# Designing a minibinder against HEAT repeat-containing protein 1

The binder covered a surface near the N-terminus of HEAT repeat-containing protein 1, where helices and adjoining loops present aromatic and aliphatic side chains among charged ones. All structures and binding effects here were computed rather than measured, and may be mistaken.

Target sequence: MMELSHSLTLNEEALKQIPEAKRPVFIFEWLRFLDKVLVAAQKSDIKGCQKKLVEQLTQLLQECPGPPTRRLLARCLATLFSVGDTFLLFDTVNKCNDILKNKDDSPSFLPTKLAAICCVGSMYEKLGRMMGRSYEETVSILVKALRSAESQTRIEIMLTLEKKEPVHSPIEFIFGKRAEPCSNSEVAPFSPSMRHEHHCAR

Starting 72-residue binder: GDEEITFEEAEELIASMDPETAELFYALDLDFKNAFSPGYSRAVKRVIRSFRRSLLEKIWEKRKEEREKERR

Computed backbone of the complex, before any changes:
């Protein structure tokens, strides 16, 4: 009686058998696979493995992922929460925020910090209003990190904050089209001008 | 078309892989049984098959390059 091992999760037993130097390539290919599957997935496809996927994806943050891997990791997390349930969403955001609050600016910690920045950026871009009050908390953490951060971390935070204010063209971004957080309505945490909560009471 | 690999063809390709490539297939759990599992939606099954095929094509191209190098 074999348990199905045909989940979308990372096969950790197989990973242990791969030489350590090649494990980053395997993880990258798994993330590529997962990314393509999640785009096509329904909730029923991931319901049985979503908790394990979140655990594995958040663990990869601690493994100092390089730029292409951290971008895929962030995209996978955001898509996963958009397709699946959100029970672990704020726990995941809290883990990323804890990494961002860490004052360790050493080169060995930088990839983990950059990965956390990528993850919160992708989740806010994809999920928008589902992030609710956590949006304001995360922006506050990123702004505080800018004040104390050096060089590379500062640059990556600024790039991520640019993503939080999506524009359709570089010209709109350069001219500082008033950064209306709700211009795409996906990132507005609360707006008194939301028309669907209002009707003719005005 | 040839986008659907039979069970026997898949086993032959996997058996003929070098050990590191075979471990990648095993670790990604892309063997034949996942491609046809009734537990996934049709859209996900299609993605699994397409990704597996793409990976097999990469293996085929790499072997073709190695054969050409050995002739030198």
């Amino acid at each position: 009686m074999m348990e199905l091992s045909h989940s979308l999760t990372l096969n950790e037993e197989a990973l242990k058998q791969i030489p350590e130097a090649k494990r980053p390539v395997f993880i990258f290919e798994w993330l590529r696979f997962l990314d393509k599957v999640l785009v096509a997935a329904q909730k029923s496809d991931i319901k049985g493995c979503q908790k394990k996927l979140v655990e594995q994806l958040t663990q990869l943050l601690q493994e100092c992922p390089g730029p292409p891997t951290r971008r895929l990791l962030a995209r996978c997390l955001a898509t996963l929460f958009s397709v699946g349930d959100t029970f672990l969403l704020f726990d995941t955001v809290n883990k990323c925020n804890d990494i961002l609050k860490n004052k360790d600016d050493s080169p060995s910690f930088l990839p983990t910090k950059l990965a956390a920045i990528c993850c919160v950026g992708s989740m806010y871009e994809k999920l928008g209003r589902m992030m609710g009050r956590s949006y304001e908390e995360t922006v506050s953490i990123l702004v505080k990190a800018l004040r104390s951060a050096e060089s590379q971390t500062r640059i990556e935070i600024m790039l991520t904050l640019e993503k939080k204010e999506p524009v359709h063209s570089p010209i709109e971004f350069i001219f500082g089209k008033r950064a209306e957080p709700c211009s795409n309505s996906e990132v507005a945490p609360f707006s008194p001008s939301m028309r669907h909560e209002h009707h003719c009471a005005r | 078309g040839d986008e659907e690999i039979t069970f026997e063809e898949a086993e032959e390709l996997i058996a003929s892989m070098d050990p590191e490539t075979a471990e990648l297939f095993y670790a990604l759990d892309l063997d034949f049984k996942n491609a046809f599992s009734p537990g996934y939606s049709r859209a996900v099954k299609r993605v699994i098959r397409s990704f597996r095929r793409s990976l097999l094509e990469k293996i085929w191209e790499k072997r073709k390059e190695e054969r050409e190098k050995e002739r030198r």

At the start, binder L24, A27 and L28 in helix 2 lay against target F26. In helix 3, binder V44, V47, I48 and F51 covered the stretch around target F33 and V37. Each step swapped residues in the incumbent, the best design up to that point, and was compared with it.

## K33M

The first step evaluated K33M, and the result was predicted to be a far looser binder than the starting design. Binder K33, in helix 2, had no lasting contact with the target, yet the methionine variant could not be placed reliably. The contacts did not explain this.

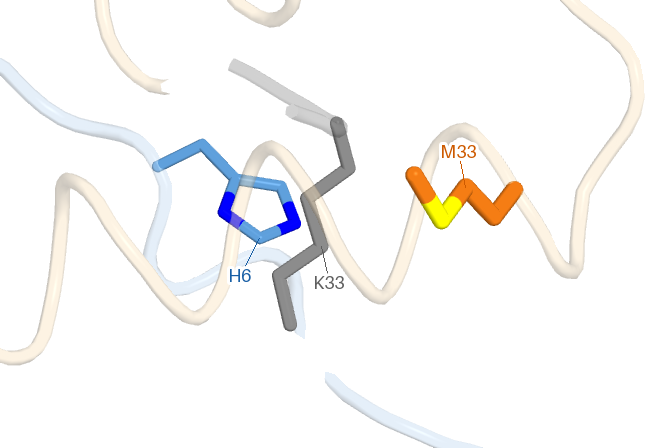
K33M near target H6, with the old side chain gray, the new one orange and target residues blue. Throughout, dashed lines are the polar contacts of just the one model drawn; a bond that most other predictions lack is treated as absent in the text.

## K33R+V44L

With K33R+V44L, predicted affinity fell sharply. Binder V44 had nestled against target V37, A41 and D45, but the variant found no dependable binding position. Arginine kept the charge at position 33, while leucine may have crowded the valine's site. Neither swap could be blamed alone.

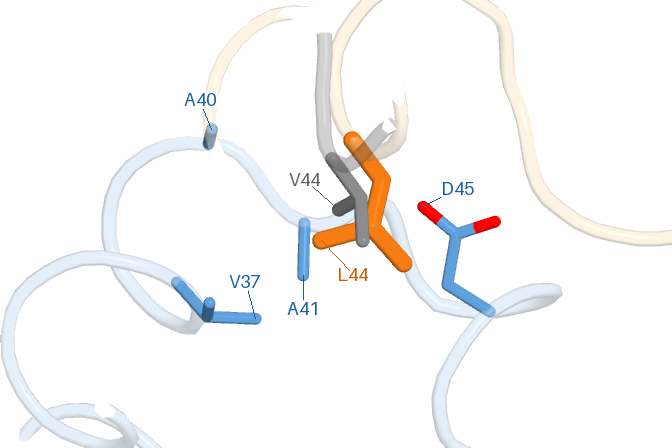
V44L with target V37, A40, A41 and D45.

## D31Q

In the D31Q variant, the modelled association was stronger than in the incumbent. The aspartate in binder helix 2 had made no persistent contact. Glutamine hydrogen-bonded to the backbone of target T9 and N11 and lay against L10, F26 and W30. Its longer, neutral side chain can donate hydrogen bonds, which probably suited a loop backbone beside aromatic rings. Although binder E20 stopped resting on target K22, this variant became the incumbent.

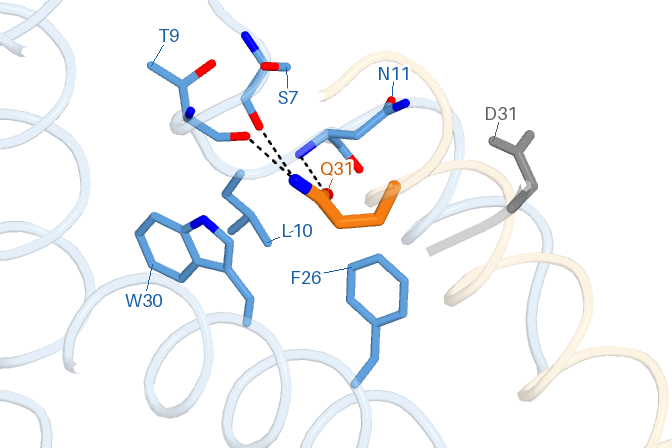
D31Q with target S7, T9, L10, N11, F26 and W30.

## E23P+Y40F

This step examined E23P+Y40F, which enhanced predicted binding. In binder helix 2, E23 had leaned on target P19, whereas proline only grazed Q17, I18 and P19, and binder E20 also left P19. In the binder's loop, F40 kept the tyrosine's contacts with target L8 and D45 and added S7. Losing the hydroxyl may have let the ring settle better, but neither swap was tested alone. Both were carried forward.

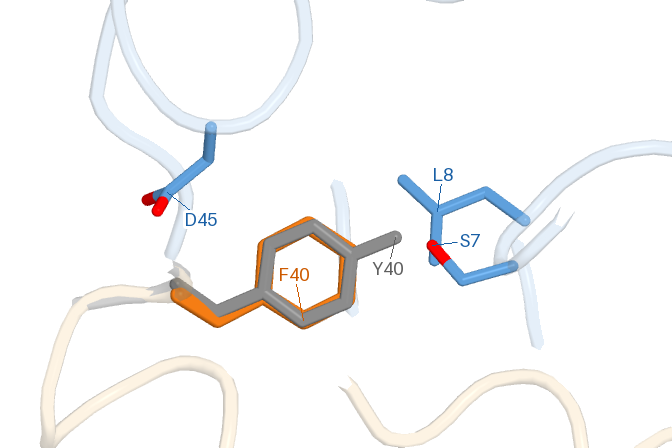
Y40F with target S7, L8 and D45.

## K58A

K58A gave a binder predicted to be about as tight as the incumbent. K58, in binder helix 3, had brushed target R32, and alanine did not reach it. Binder F32 also lost contact with target E29. Removing a positive charge near an arginine brought no evident benefit, and the swap was dropped.

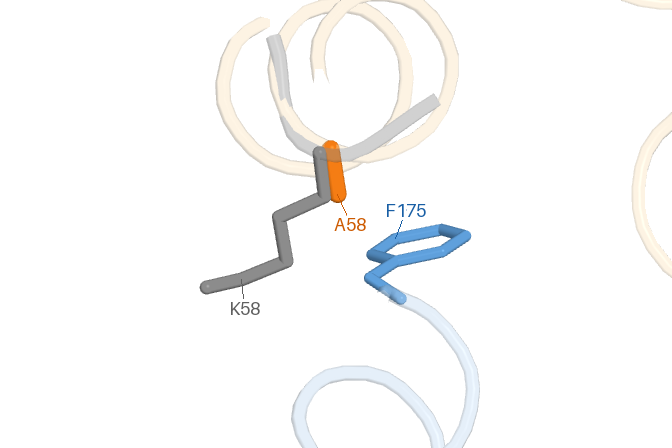
K58A with target F175.

## P23Q+V47A

When the binder carried P23Q+V47A, its expected affinity held roughly steady. Binder Q23 rested on target P19, which the proline had only grazed, and binder E20 returned there too. Binder A47 kept the valine's contact with target V37 but lost K36, while binder V44 lost target A40. Gains and losses may have cancelled, and the incumbent stayed.

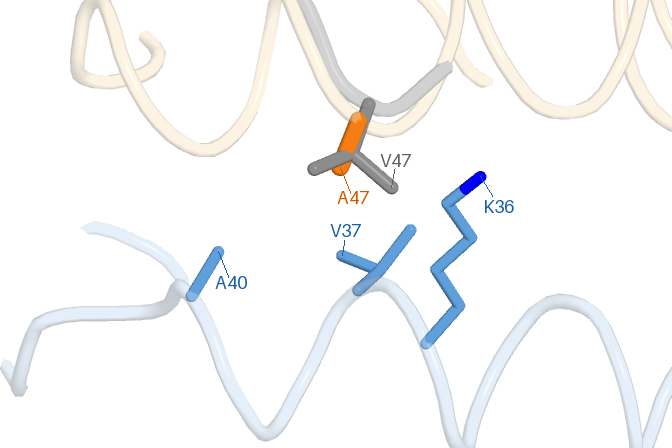
V47A with target K36, V37 and A40.

## N34G+I48V

In the N34G+I48V variant, the computed association was about as strong as in the incumbent. Binder N34, in helix 2, had skimmed target S7, whereas glycine formed main-chain hydrogen bonds with H6 and S7. Binder V48 met target F33 as the isoleucine had. Binder F32 and F40 lost touch with target E29 and S7 respectively, perhaps offsetting the new bonds. Neither swap was kept.

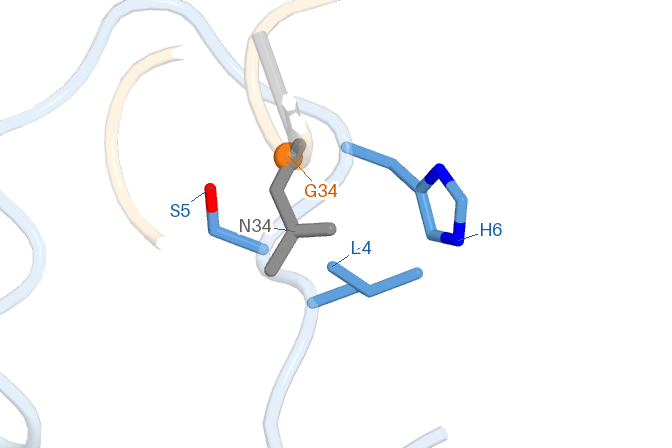
N34G with target L4, S5 and H6.

## I48V

Examined alone, I48V left predicted binding essentially unaffected. The shorter side chain still reached target F33, though binder F32 again lost target E29. Either branched hydrophobic residue appeared adequate, and isoleucine stayed.

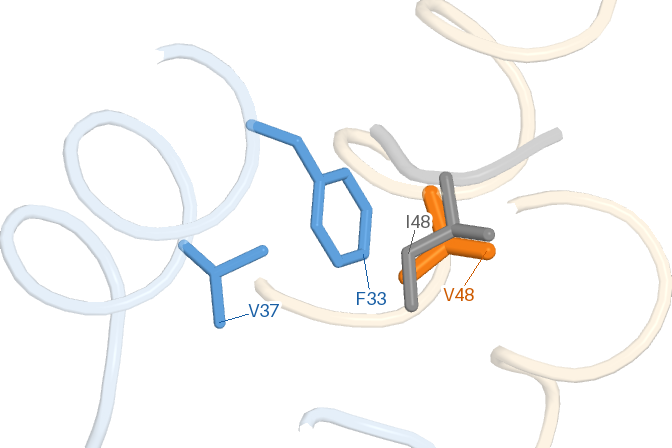
I48V with target F33 and V37.

## L24E+S41N

L24E+S41N produced a much looser binder in the prediction. Binder L24 had sat among target I18, K22, V25 and F26, while binder S41, in the loop, had hydrogen-bonded to target D45 through backbone and side chain. The binder now docked differently, with E24 salt-bridged to target R32 and N41 disengaged. A charge probably suited the leucine's greasy site poorly, but either swap could have caused the shift.

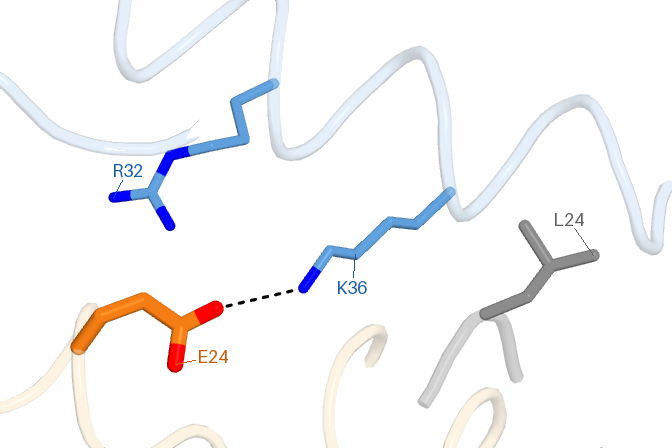
L24E with target R32 and K36.

## V44R

With V44R, expected affinity dropped steeply. Binder V44 had fitted among target V37, A40, A41 and D45. Arginine still touched V37 and formed a salt bridge with D45, but lost both alanines. Binder S41 also lost its backbone hydrogen bond to target D45, and binder F40 left target S7. The ion pair apparently could not repay the disruption of a compact site.

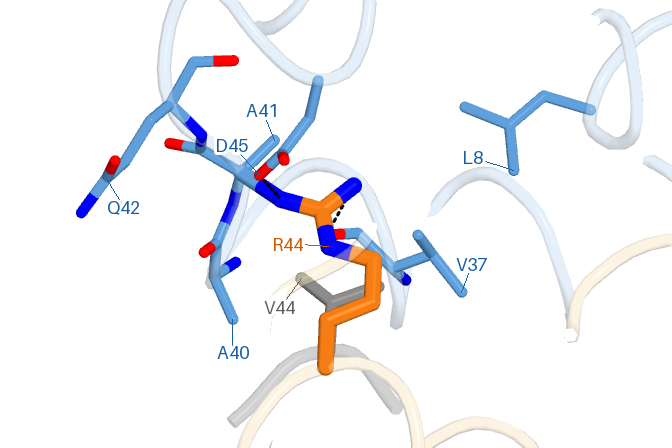
V44R with target L8, V37, A40, A41, Q42 and D45.

## F36Y

The F36Y variant was modelled to hold the target about as firmly as the incumbent. F36, in the binder's loop, had no regular target partner, and tyrosine only brushed target H6, while binder F40 lost target S7. The position seemed peripheral, and the swap was not retained.

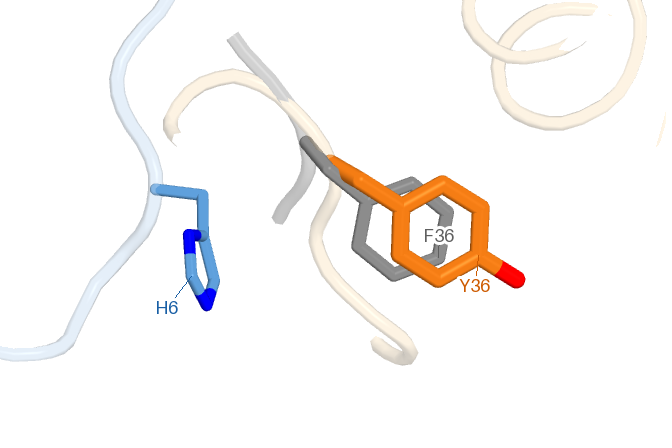
F36Y with target H6.

## L28Y

This step examined L28Y, which greatly diminished predicted binding. Binder L28 had lain against target F26 and E29. Tyrosine kept only E29, and the binder adopted another orientation. The large, rigid ring probably could not fit beside target F26 as leucine had.

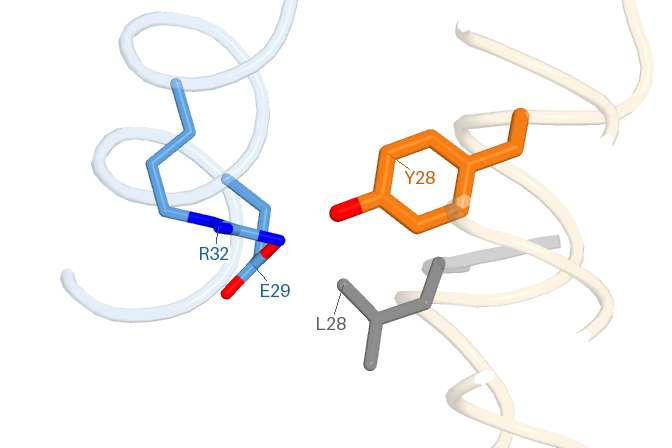
L28Y with target E29 and R32.

## S41N

S41N alone yielded a binder predicted to be far looser than the incumbent. Binder S41 had hydrogen-bonded to target D45, and with asparagine no reliable complex emerged. Being polar was evidently not enough, perhaps because the bonds depended on serine's short reach. This swap could by itself account for the loss seen with L24E+S41N.

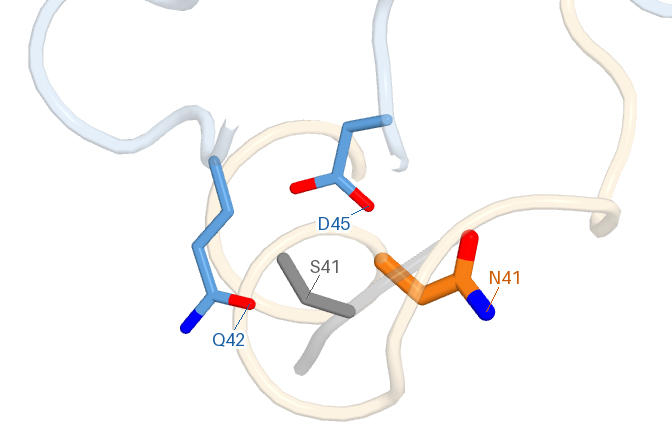
S41N with target Q42 and D45.

## A27W+A35H

When the binder carried A27W+A35H, its computed affinity fell a long way. Binder A27 had tucked against target I18 and F26, and binder A35, in the loop, against target F33. The variant's placement was uncertain. Rings in place of methyl groups plausibly held the surfaces apart, though their separate effects were unknown.

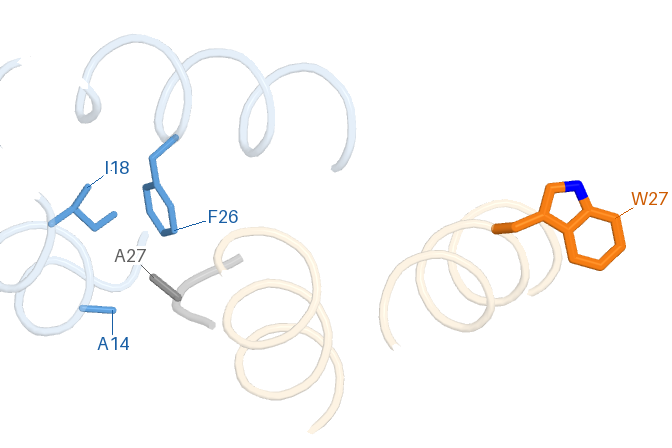
A27W with target A14, I18 and F26.

## S41R+A43F

In the S41R+A43F variant, the predicted association was much weaker than in the incumbent. Binder A43, in helix 3, had only skimmed target A40, but S41 had been hydrogen-bonded to target D45. No trustworthy arrangement was found, even with arginine offering D45 an opposite charge. Losing the serine may have sufficed, although phenylalanine's bulk could have contributed.

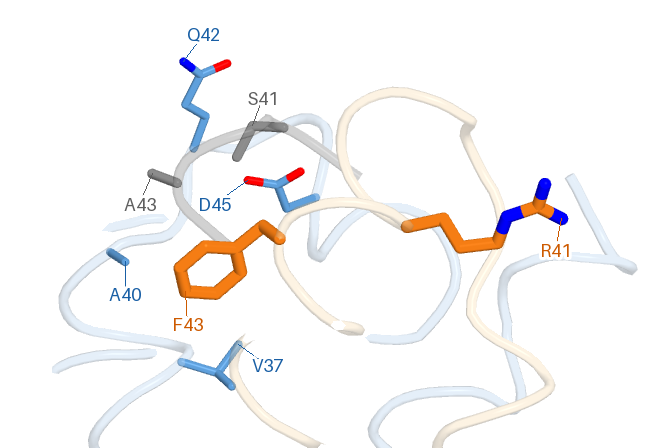
S41R+A43F with target V37, A40, Q42 and D45.

## N34F+S41A

This step examined N34F+S41A, which sharply reduced modelled binding. Binder N34 had lightly touched target S7, and the variant had no well-defined position on the target. Alanine at binder position 41 is small but lacks the hydroxyl that bonded to target D45. That suggested size alone was insufficient, though N34F may share the blame.

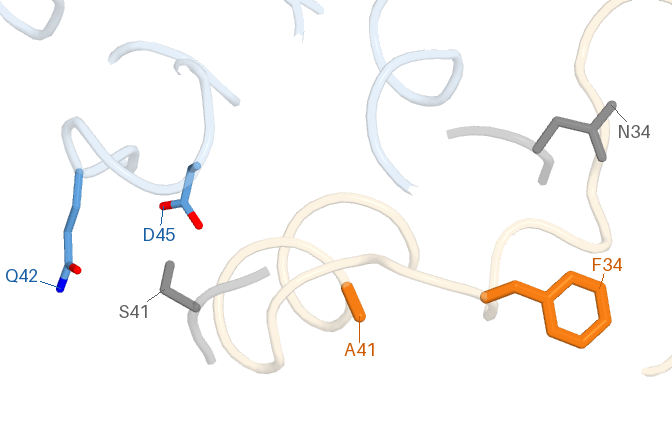
N34F+S41A with target Q42 and D45.

## A27M+V44R

A27M+V44R gave a far looser predicted binder. Binder A27 had fitted against target I18 and F26, and binder V44 against target V37 and its neighbours. With both enlarged, the complex could not be modelled with confidence. V44R had already been damaging alone, so methionine's effect remained unresolved.

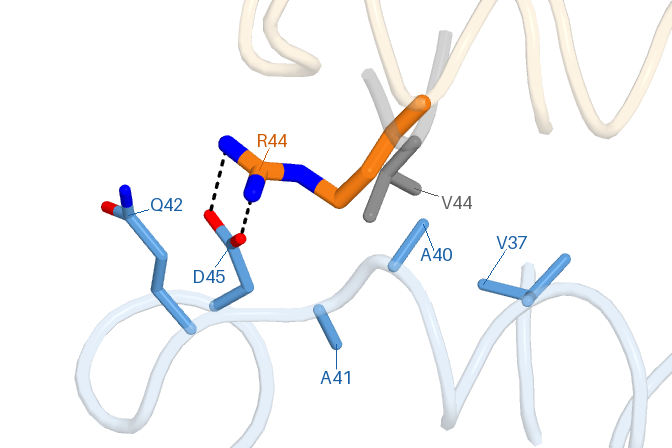
V44R with target V37, A40, A41, Q42 and D45.

## D29F+K62V

With D29F+K62V, predicted affinity rose. Neither position 29 in binder helix 2 nor position 62 in helix 3 engaged the target consistently, before or after, and binder F32 lost target E29. The contacts did not explain the gain. Trading charges for hydrophobic side chains may have acted on the binder's own fold. Both swaps were kept.

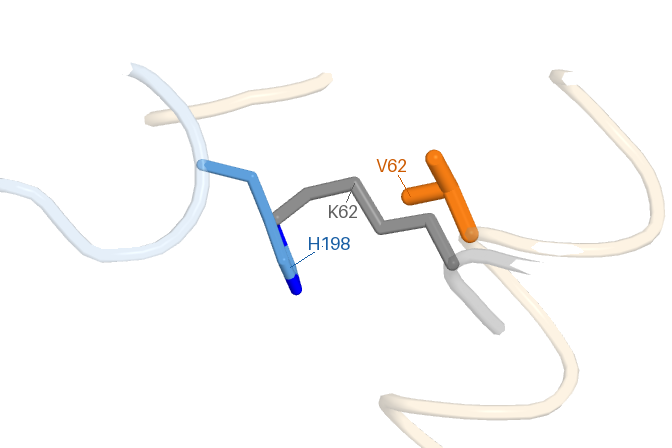
K62V with target H198.

## The resulting design

The best design overall carried E23P+D29F+D31Q+Y40F+K62V. It was predicted to bind far better than the start, with a confidently modelled interface.

Final sequence: GDEEITFEEAEELIASMDPETAPLFYALFLQFKNAFSPGFSRAVKRVIRSFRRSLLEKIWEVRKEEREKERR

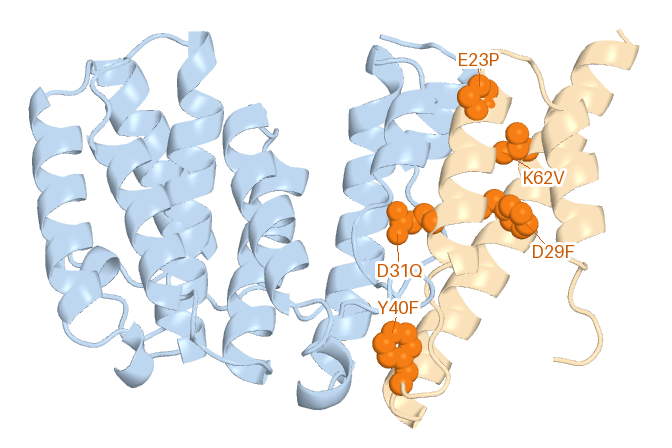
The final complex, with the target pale blue, the binder pale orange and side chains that differ from the start as orange spheres.

## What the target wants

The predictions favored a close hydrophobic fit around two target phenylalanines. Binder L24, A27 and L28 covered target F26, while binder F32, A35, I48 and F51 covered target F33. Beside these, binder V44 and V47 met target V37. Compact side chains looked preferable at binder positions 27, 35 and 44, and leucine at 24 and 28, though only 28 and 44 were tested singly. Position 48 accepted isoleucine or valine.

The favored polar anchors were binder Q31, reaching the backbone of target T9 and N11, and binder S41, bonding to target D45. Every variant lacking that serine fared far worse in the predictions. Binder F40 lay against target L8, but its benefit was inseparable from E23P, just as D29F's was from K62V.

The predictions argued against adding bulk at snug positions, trading hydrophobic fit for a salt bridge, and replacing binder S41. They also favored leaving binder K33 alone, although it had no lasting contact with the target.